The target was a TlpA family protein disulfide reductase from Membranihabitans.

Target sequence: MKLLLGCILTVFMIGWSYGQSLPLHQIDLKGMKGERTTMDKILPEGKNVILSFWATWCGPCKKELDAIQEKYEAWQNKYNVELIAISTDNARTAGRVKAMVKQYKWPYAVYQDMEDQSKQIFNYESIPFTAVLDAQGNLVYTHIGYSNGDEKLLEKALAKLP

Starting nanobody, numbered sequentially along the chain: QVQLVETGGGLVQAGGSLRLSCAASGRSFSDYPIAWFRQAPGTEREFVALIIGGIITKYADSVKGRFVISRDNDKNMAYLQMNSLKSEDTAIYYCGAAKSVLLPDGDPDPDIDYWGQGTQVTVSS

Folding the sequences together gives this model.
């Protein structure tokens, strides 16, 4: 009898299941003021999200974030989207993150995944890695790497959001 | 860069099974979403199945419940287990490594960076 009320409820949640794929609560993050949180808790309510996985030593990552910066306010207004930059710097390089964000004048929310938990959950090995979540938290776009102009592919994906 | 080689195709009787393999060489196979497409004569290449990491899988409606995509990143392999085969499954099957994937309400739209050469699957009635 313990069995299967949960299974029955799962069946009635079929309409919810295709929107739920990633266990974001398993990704521990540290904010720029040292606050501890998890990835599910940092998602802005009612907004689409660009997750940009980067590191201070990653040249292509910084080129991508700079390229997006030029369009970011327009994207926020047009696509109801926020970009959250997730540093993958380890403990040795994590101290450089805050200063670099200030130096580049990036307007993004920034958090640190110092333990590579996002690599396991999103299954990426290399950065830059970009993911888009819709306002319900569903994964709707992924992209590996960055070449000049790839932000146009990202914008095409944002344009397809409801 | 990634090079992909499909194996496991052949002639099979309707109702039978085949397992296709996609062997990858080169860097960072585990980074890539892997997709299977197929192309019958006179048609465009069509989406079959997609795996992102080891968790997220998507299938075309025509194969859902019959085909299973999987991967083994330690061996740089992806697989397509095809069960309950029908004559309309006859096609050249291609694996591809995607640099980006769009996941709309319908079939996924992977932007394939690297394609394999294809392997023929023929289902006799």
């Amino acid at each position: 009898m313990k069995l299967l009320l949960g299974c029955i409820l799962t069946v009635f949640m079929i309409g919810w299941s295709y929107g739920q794929s990633l266990p974001l609560h398993q990704i521990d993050l540290k904010g720029m003021k040292g606050e501890r949180t998890t990835m599910d808790k940092i998602l802005p309510e009612g907004k689409n999200v660009i997750l940009s996985f980067w590191a201070t030593w990653c040249g292509p990552c910084k080129k991508e974030l700079d390229a997006i910066q030029e369009k970011y306010e327009a994207w926020q207004n047009k696509y109801n989207v926020e970009l959250i930059a997730i540093s993958t710097d380890n403990a040795r390089t994590a101290g450089r993150v805050k200063a670099m964000v200030k130096q580049y004048k990036w307007p993004y929310a920034v958090y640190q995944d110092m333990e590579d938990q996002s690599k396991q959950i999103f299954n990426y090995e290399s950065i830059p890695f970009t993911a888009v979540l819709d306002a319900q938290g569903n994964l709707v776009y992924t992209h590996i790497g960055y070449s000049n102009g790839d932000e146009k592919l990202l914008e095409k994906a944002l344009a397809k959001l409801p | 860069q990634v090079q992909l080689v499909e194996t496991g195709g052949g002639l099979v009787q309707a109702g039978g099974s085949l397992r296709l393999s996609c062997a990858a060489s080169g860097r960072s196979f585990s980074d890539y979403p892997i997709a299977w497409f197929r192309q019958a004569p006179g048609t465009e290449r069509e989406f079959v199945a997609l795996i992102i990491g080891g968790i997220i899988t998507k299938y075309a409606d025509s194969v859902k419940g019959r085909f299973v995509i999987s991967r083994d990143n330690d061996k740089n392999m992806a697989y397509l287990q095809m069960n309950s085969l029908k004559s309309e499954d006859t096609a050249i099957y291609y694996c591809g490594a995607a640099k980006s994937v769009l996941l709309p309400d319908g079939d996924p739209d992977p932007d394939i960076d690297y394609w394999g050469q294809g392997t023929q699957v023929t289902v006799s009635s």

Every structure and binding outcome described here was computed, and none was measured.

## Mutant 1: Y32I and L103I

Introducing Y32I and L103I gave a decline in predicted binding. The nanobody's Tyr32, in CDR1, had rested against target Ile144. Its Leu103, in CDR3, had touched target Leu139 and Val140 and formed a backbone hydrogen bond with Val140. The mutant could not be placed reliably on the target, and the effects of the two substitutions could not be separated. The starting design remained the parent sequence.

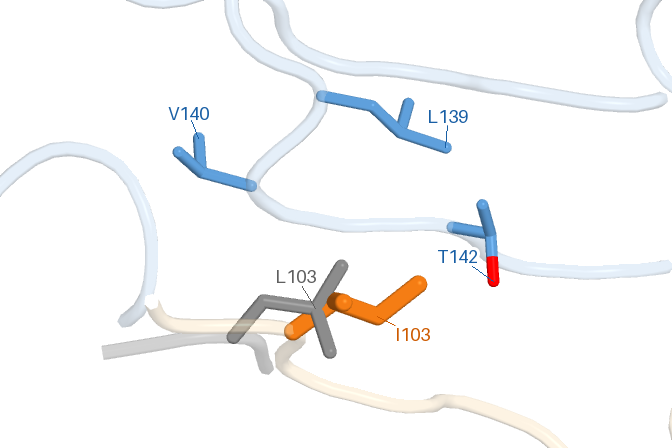
L103I near target Leu139, Val140 and Thr142, with the old side chain in gray, the new one in orange and target residues in blue. In every panel, a dashed line is a polar contact in that particular model; only those that persist from model to model count as bonds in the text.

## Mutant 2: Y32F

The Y32F mutant and the parent sequence were predicted to bind about equally well. Phenylalanine kept the aromatic ring but only grazed target Ile144, suggesting that neither the tyrosine hydroxyl nor close packing here contributed much. The substitution was not adopted.

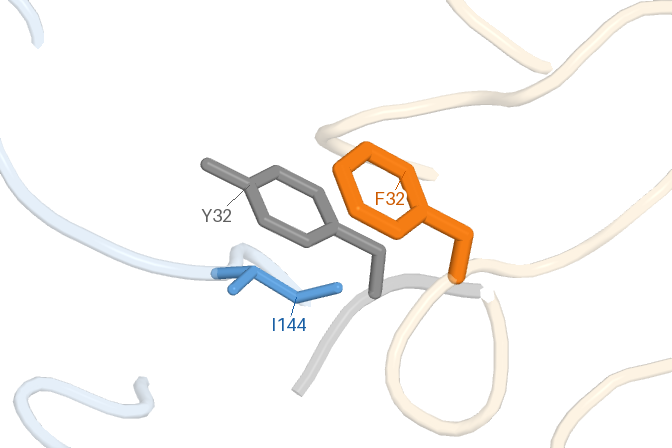
Y32F beside target Ile144.

## Mutant 3: Y32A and S100D

When Y32A and S100D were made, predicted binding fell sharply. Alanine removed the ring next to target Ile144, while aspartate put a charge in CDR3 where Ser100 had fitted against target Tyr141 and His143. No dependable model of the complex emerged. Either substitution could have been responsible, and both were discarded.

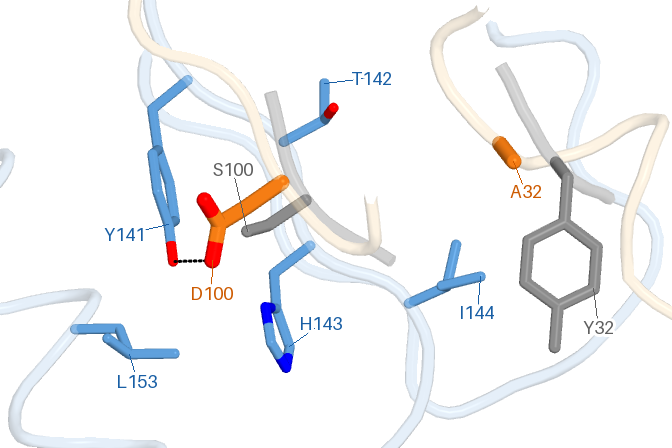
S100D and Y32A with target Tyr141, His143 and Ile144.

## Mutant 4: S100E

Introducing S100E alone produced a large decline in predicted binding, and the binding geometry became uncertain. The space beside target Tyr141 and His143 probably suited a small, neutral serine better than a longer, charged side chain. Ser100 was retained.

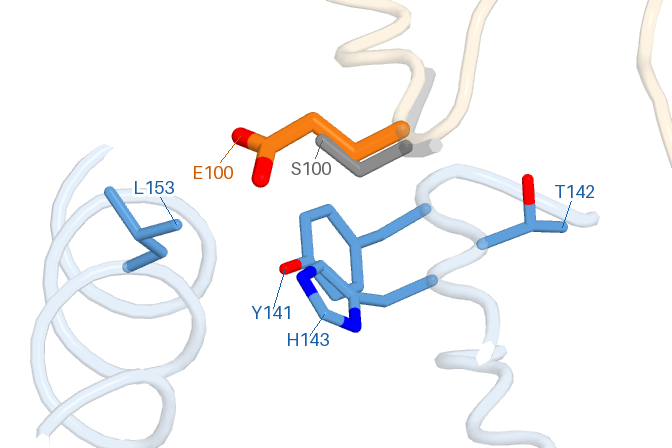
S100E near target Tyr141, Thr142 and His143.

## Mutant 5: V101I

Compared with the parent sequence, the V101I mutant was predicted to bind more weakly. Val101, in CDR3, had paired with target Thr142 through a backbone hydrogen bond, and the mutant had no well-defined placement. Isoleucine has the same backbone groups, so that contact did not explain the loss, although the extra carbon may have caused crowding. Valine was kept.

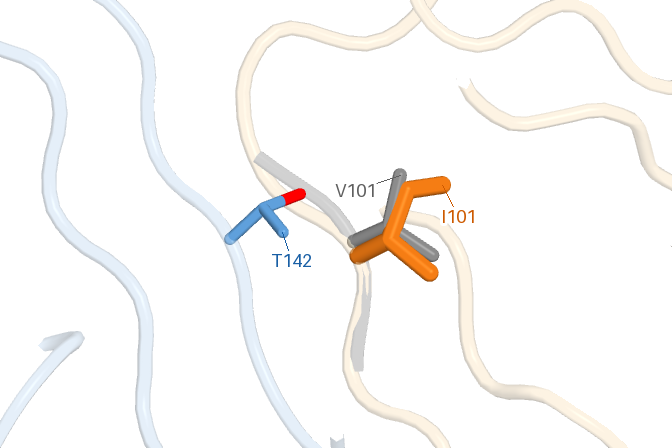
V101I beside target Thr142.

## Mutant 6: L103F

With L103F, predicted binding went up. Phenylalanine preserved leucine's contacts with target Leu139 and Val140, including the backbone hydrogen bond, and also reached Tyr141 and Thr142. Its broad ring probably covered this stretch of strand more fully.

The nanobody also shifted. Its Ser100 gained hydrogen bonds to target Tyr141 and His143 while losing its packing against His143, and its Tyr32 and Ile56 lost their packing against target Ile144 and Leu22, respectively. This mutant became the parent sequence.

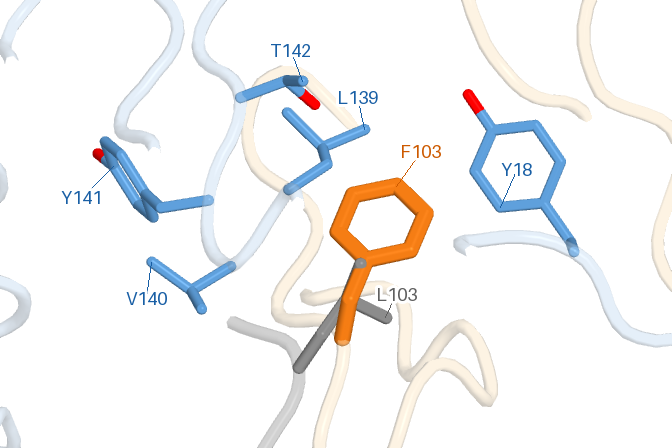
L103F with target Leu139, Val140, Tyr141 and Thr142.

## Mutant 7: L102V and D107Y

Introducing the CDR3 substitutions L102V and D107Y gave a steep decline in predicted binding. Leu102 had lain against target Tyr141, whereas Asp107 had no consistent partner on the target. The shorter valine may have lost hydrophobic contact, or tyrosine may have disturbed the loop, but no reliable complex was obtained to decide the matter. Neither was kept.

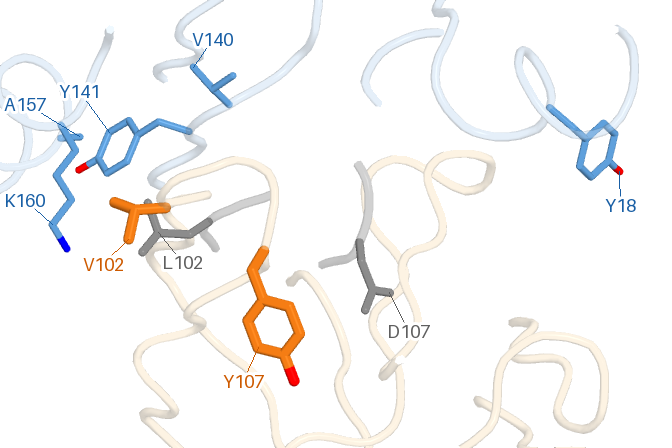
L102V and D107Y with target Tyr141, Ala157 and Lys160.

## Mutant 8: I56L and A98P

The mutant carrying I56L and A98P was predicted to bind far more weakly than the parent sequence. The nanobody moved, and CDR2 residue 56 exchanged its packing against target Asn123 for a glancing contact with Gln20. In CDR3, residue 98 lost its light contact with target Ile144. Proline restricts the backbone and may have distorted that loop, though it was not tested alone. Both substitutions were dropped.

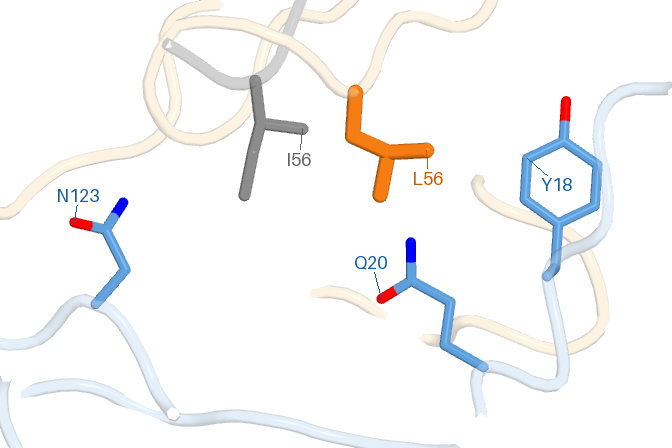
I56L near target Gln20 and Asn123.

## Mutant 9: S100G and G106F

When S100G and G106F were made in CDR3, predicted binding dropped steeply, leaving no trustworthy arrangement of the two proteins. Glycine lacked the hydroxyl of Ser100, a residue that had hydrogen-bonded to target Tyr141 and His143. Phenylalanine added bulk where Gly106 had merely brushed target Gly19. Either could have been costly, and the parent sequence was unchanged.

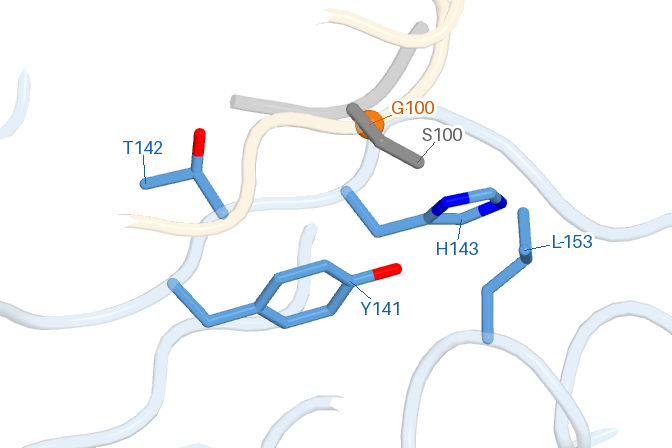
S100G near target Tyr141 and His143.

## Mutant 10: K99G

Introducing K99G caused a large decline in predicted binding. Lys99, in CDR3, had packed against target His143, formed a backbone hydrogen bond with Ile144 and made a salt bridge with Asp150. The mutant could not be positioned with confidence. Losing both the long side chain and its positive charge probably removed an anchor, so lysine was retained.

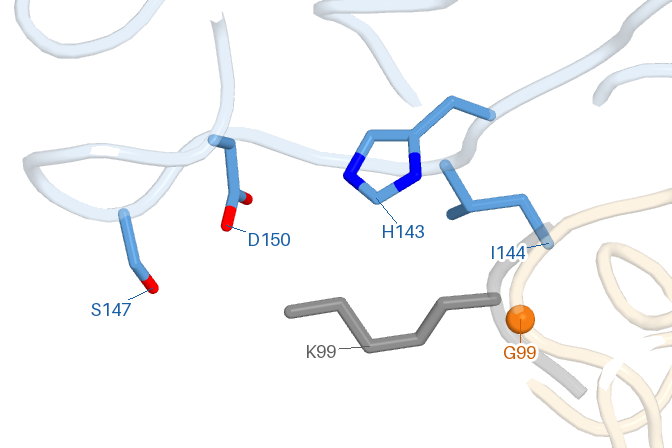
K99G with target His143, Ile144 and Asp150.

## Mutant 11: F103N

Relative to the parent sequence, the F103N mutant was predicted to bind much more weakly, and its placement was uncertain. The small, polar asparagine was presumably a poor replacement for a hydrophobic ring spanning target Leu139 to Thr142. Phe103 stayed.

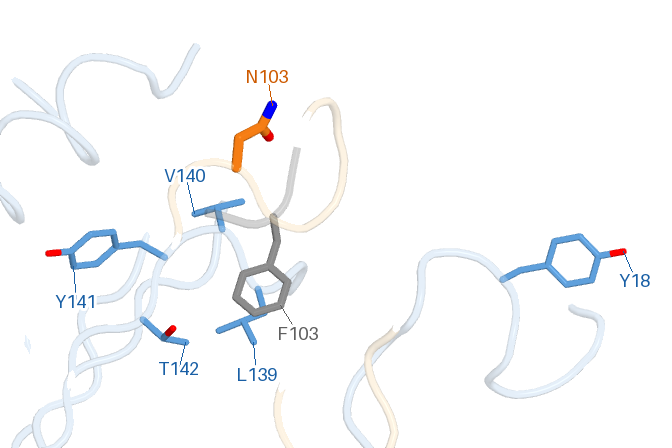
F103N with target Leu139, Val140, Tyr141 and Thr142.

## Mutant 12: G54R and I56R

With G54R and I56R in CDR2, predicted binding rose. Gly54 had made no lasting contact, whereas Arg54 lightly touched target Asn123 and Glu125. Arg56 only skimmed Asn123, against which isoleucine had packed, and the nanobody's Asp31 lost a hydrogen bond to the backbone of target Ser126. These sparse contacts did not explain the gain well, although positive charge near Glu125 may have helped. The pair was carried forward.

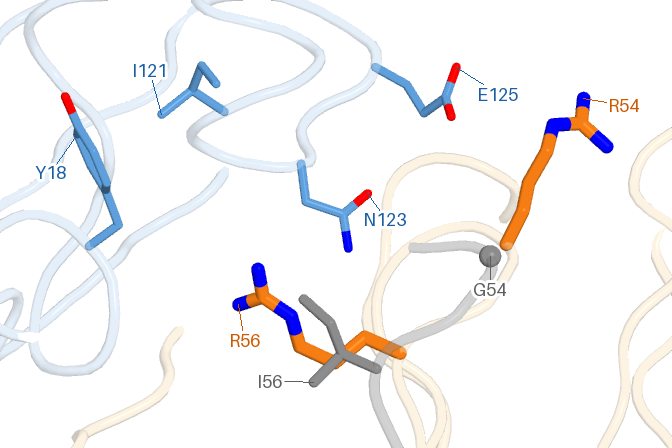
I56R and G54R near target Asn123 and Glu125.

## Mutant 13: K99H and S100I

Introducing K99H and S100I gave a severe decline in predicted binding, with no credible model of the complex. Histidine, shorter than lysine and mostly uncharged, was unlikely to maintain the salt bridge with target Asp150. Isoleucine put bulk in place of serine's hydroxyl beside target Tyr141 and His143. Their separate costs were unknown, and both were discarded.

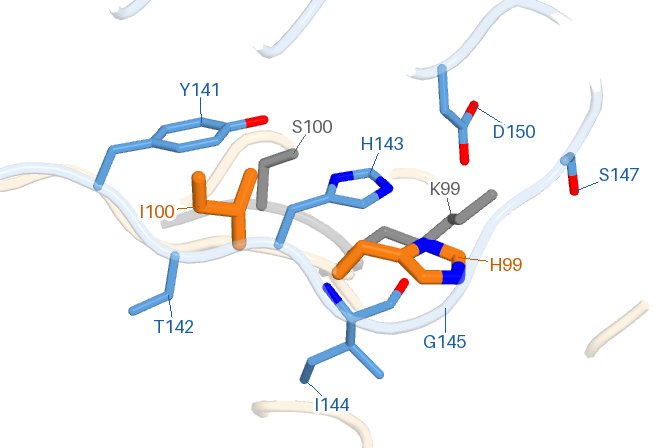
K99H and S100I, laid onto the parent's pose, with target Tyr141, His143 and Asp150.

## Mutant 14: K99R and V101T

The mutant carrying K99R and V101T was predicted to bind more tightly than the parent sequence. Arg99 preserved lysine's contacts with target His143, Ile144 and Asp150, and Thr101 kept the backbone hydrogen bond with Thr142. Elsewhere, the nanobody's Asp31 regained its hydrogen bond to the backbone of target Ser126. Arginine's broad charged group may have suited Asp150, and threonine added polarity at about valine's size, but the contacts singled out neither. Both entered the parent sequence.

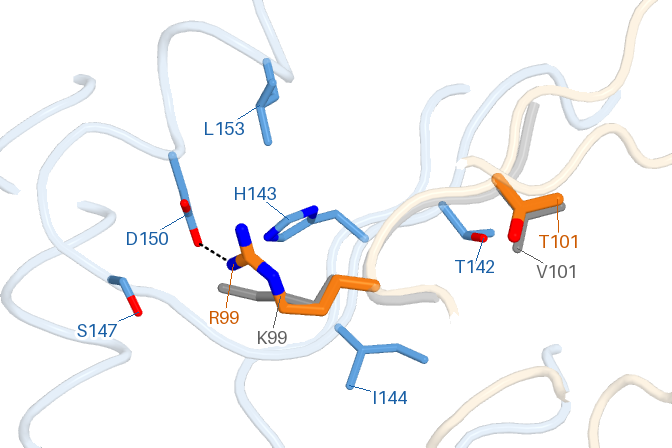
K99R and V101T with target Thr142, His143, Ile144 and Asp150.

## Mutant 15: L102F

When L102F was made, predicted binding went up. Leu102 had packed against target Tyr141 and Lys160, and phenylalanine kept both contacts while adding Ala157. The larger ring probably filled the space between the target's strand and neighboring helix more completely. The substitution was retained.

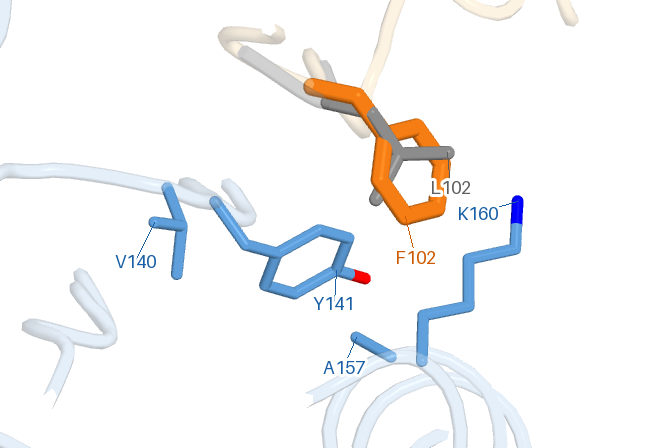
L102F with target Tyr141, Ala157 and Lys160.

## The resulting design

Mutant 15 was the best design, combining G54R, I56R, K99R, V101T, L102F and L103F. Its interface was modelled with confidence, and it was predicted to bind far better than the starting nanobody.

Final sequence: QVQLVETGGGLVQAGGSLRLSCAASGRSFSDYPIAWFRQAPGTEREFVALIIGRIRTKYADSVKGRFVISRDNDKNMAYLQMNSLKSEDTAIYYCGAARSTFFPDGDPDPDIDYWGQGTQVTVSS

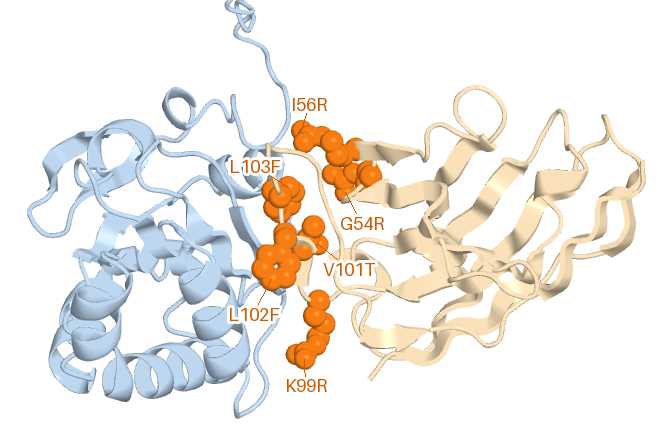
The final complex, with the target in pale blue, the nanobody in pale orange and side chains that differ from the start as orange spheres.

The predictions favored a CDR3 lying along target residues 139 to 144, with nanobody positions 99, 101 and 103 forming backbone hydrogen bonds to Ile144, Thr142 and Val140. Position 99 called for a long, positive side chain reaching target Asp150, and position 100 for a small serine bonding to Tyr141 and His143. Position 101 accepted compact valine or threonine. Phenylalanine was preferred at both 102, against target Tyr141, Ala157 and Lys160, and 103, across Leu139 to Thr142.

Outside CDR3, the final model placed nanobody Asp31, Tyr32 and Pro33 against target Ile144, with Asp31 also hydrogen-bonded to Ser126. Position 32 tolerated either tyrosine or phenylalanine. Arg54, introduced together with Arg56, formed a salt bridge with target Glu125.

The predictions argued most directly against glycine at 99, glutamate at 100, isoleucine at 101 and asparagine at 103. Other replacements of Ser100, nonaromatic residues at 32, proline at 98, histidine at 99, valine at 102 and aromatic residues at 106 or 107 also warranted caution, though each was tested only alongside another substitution.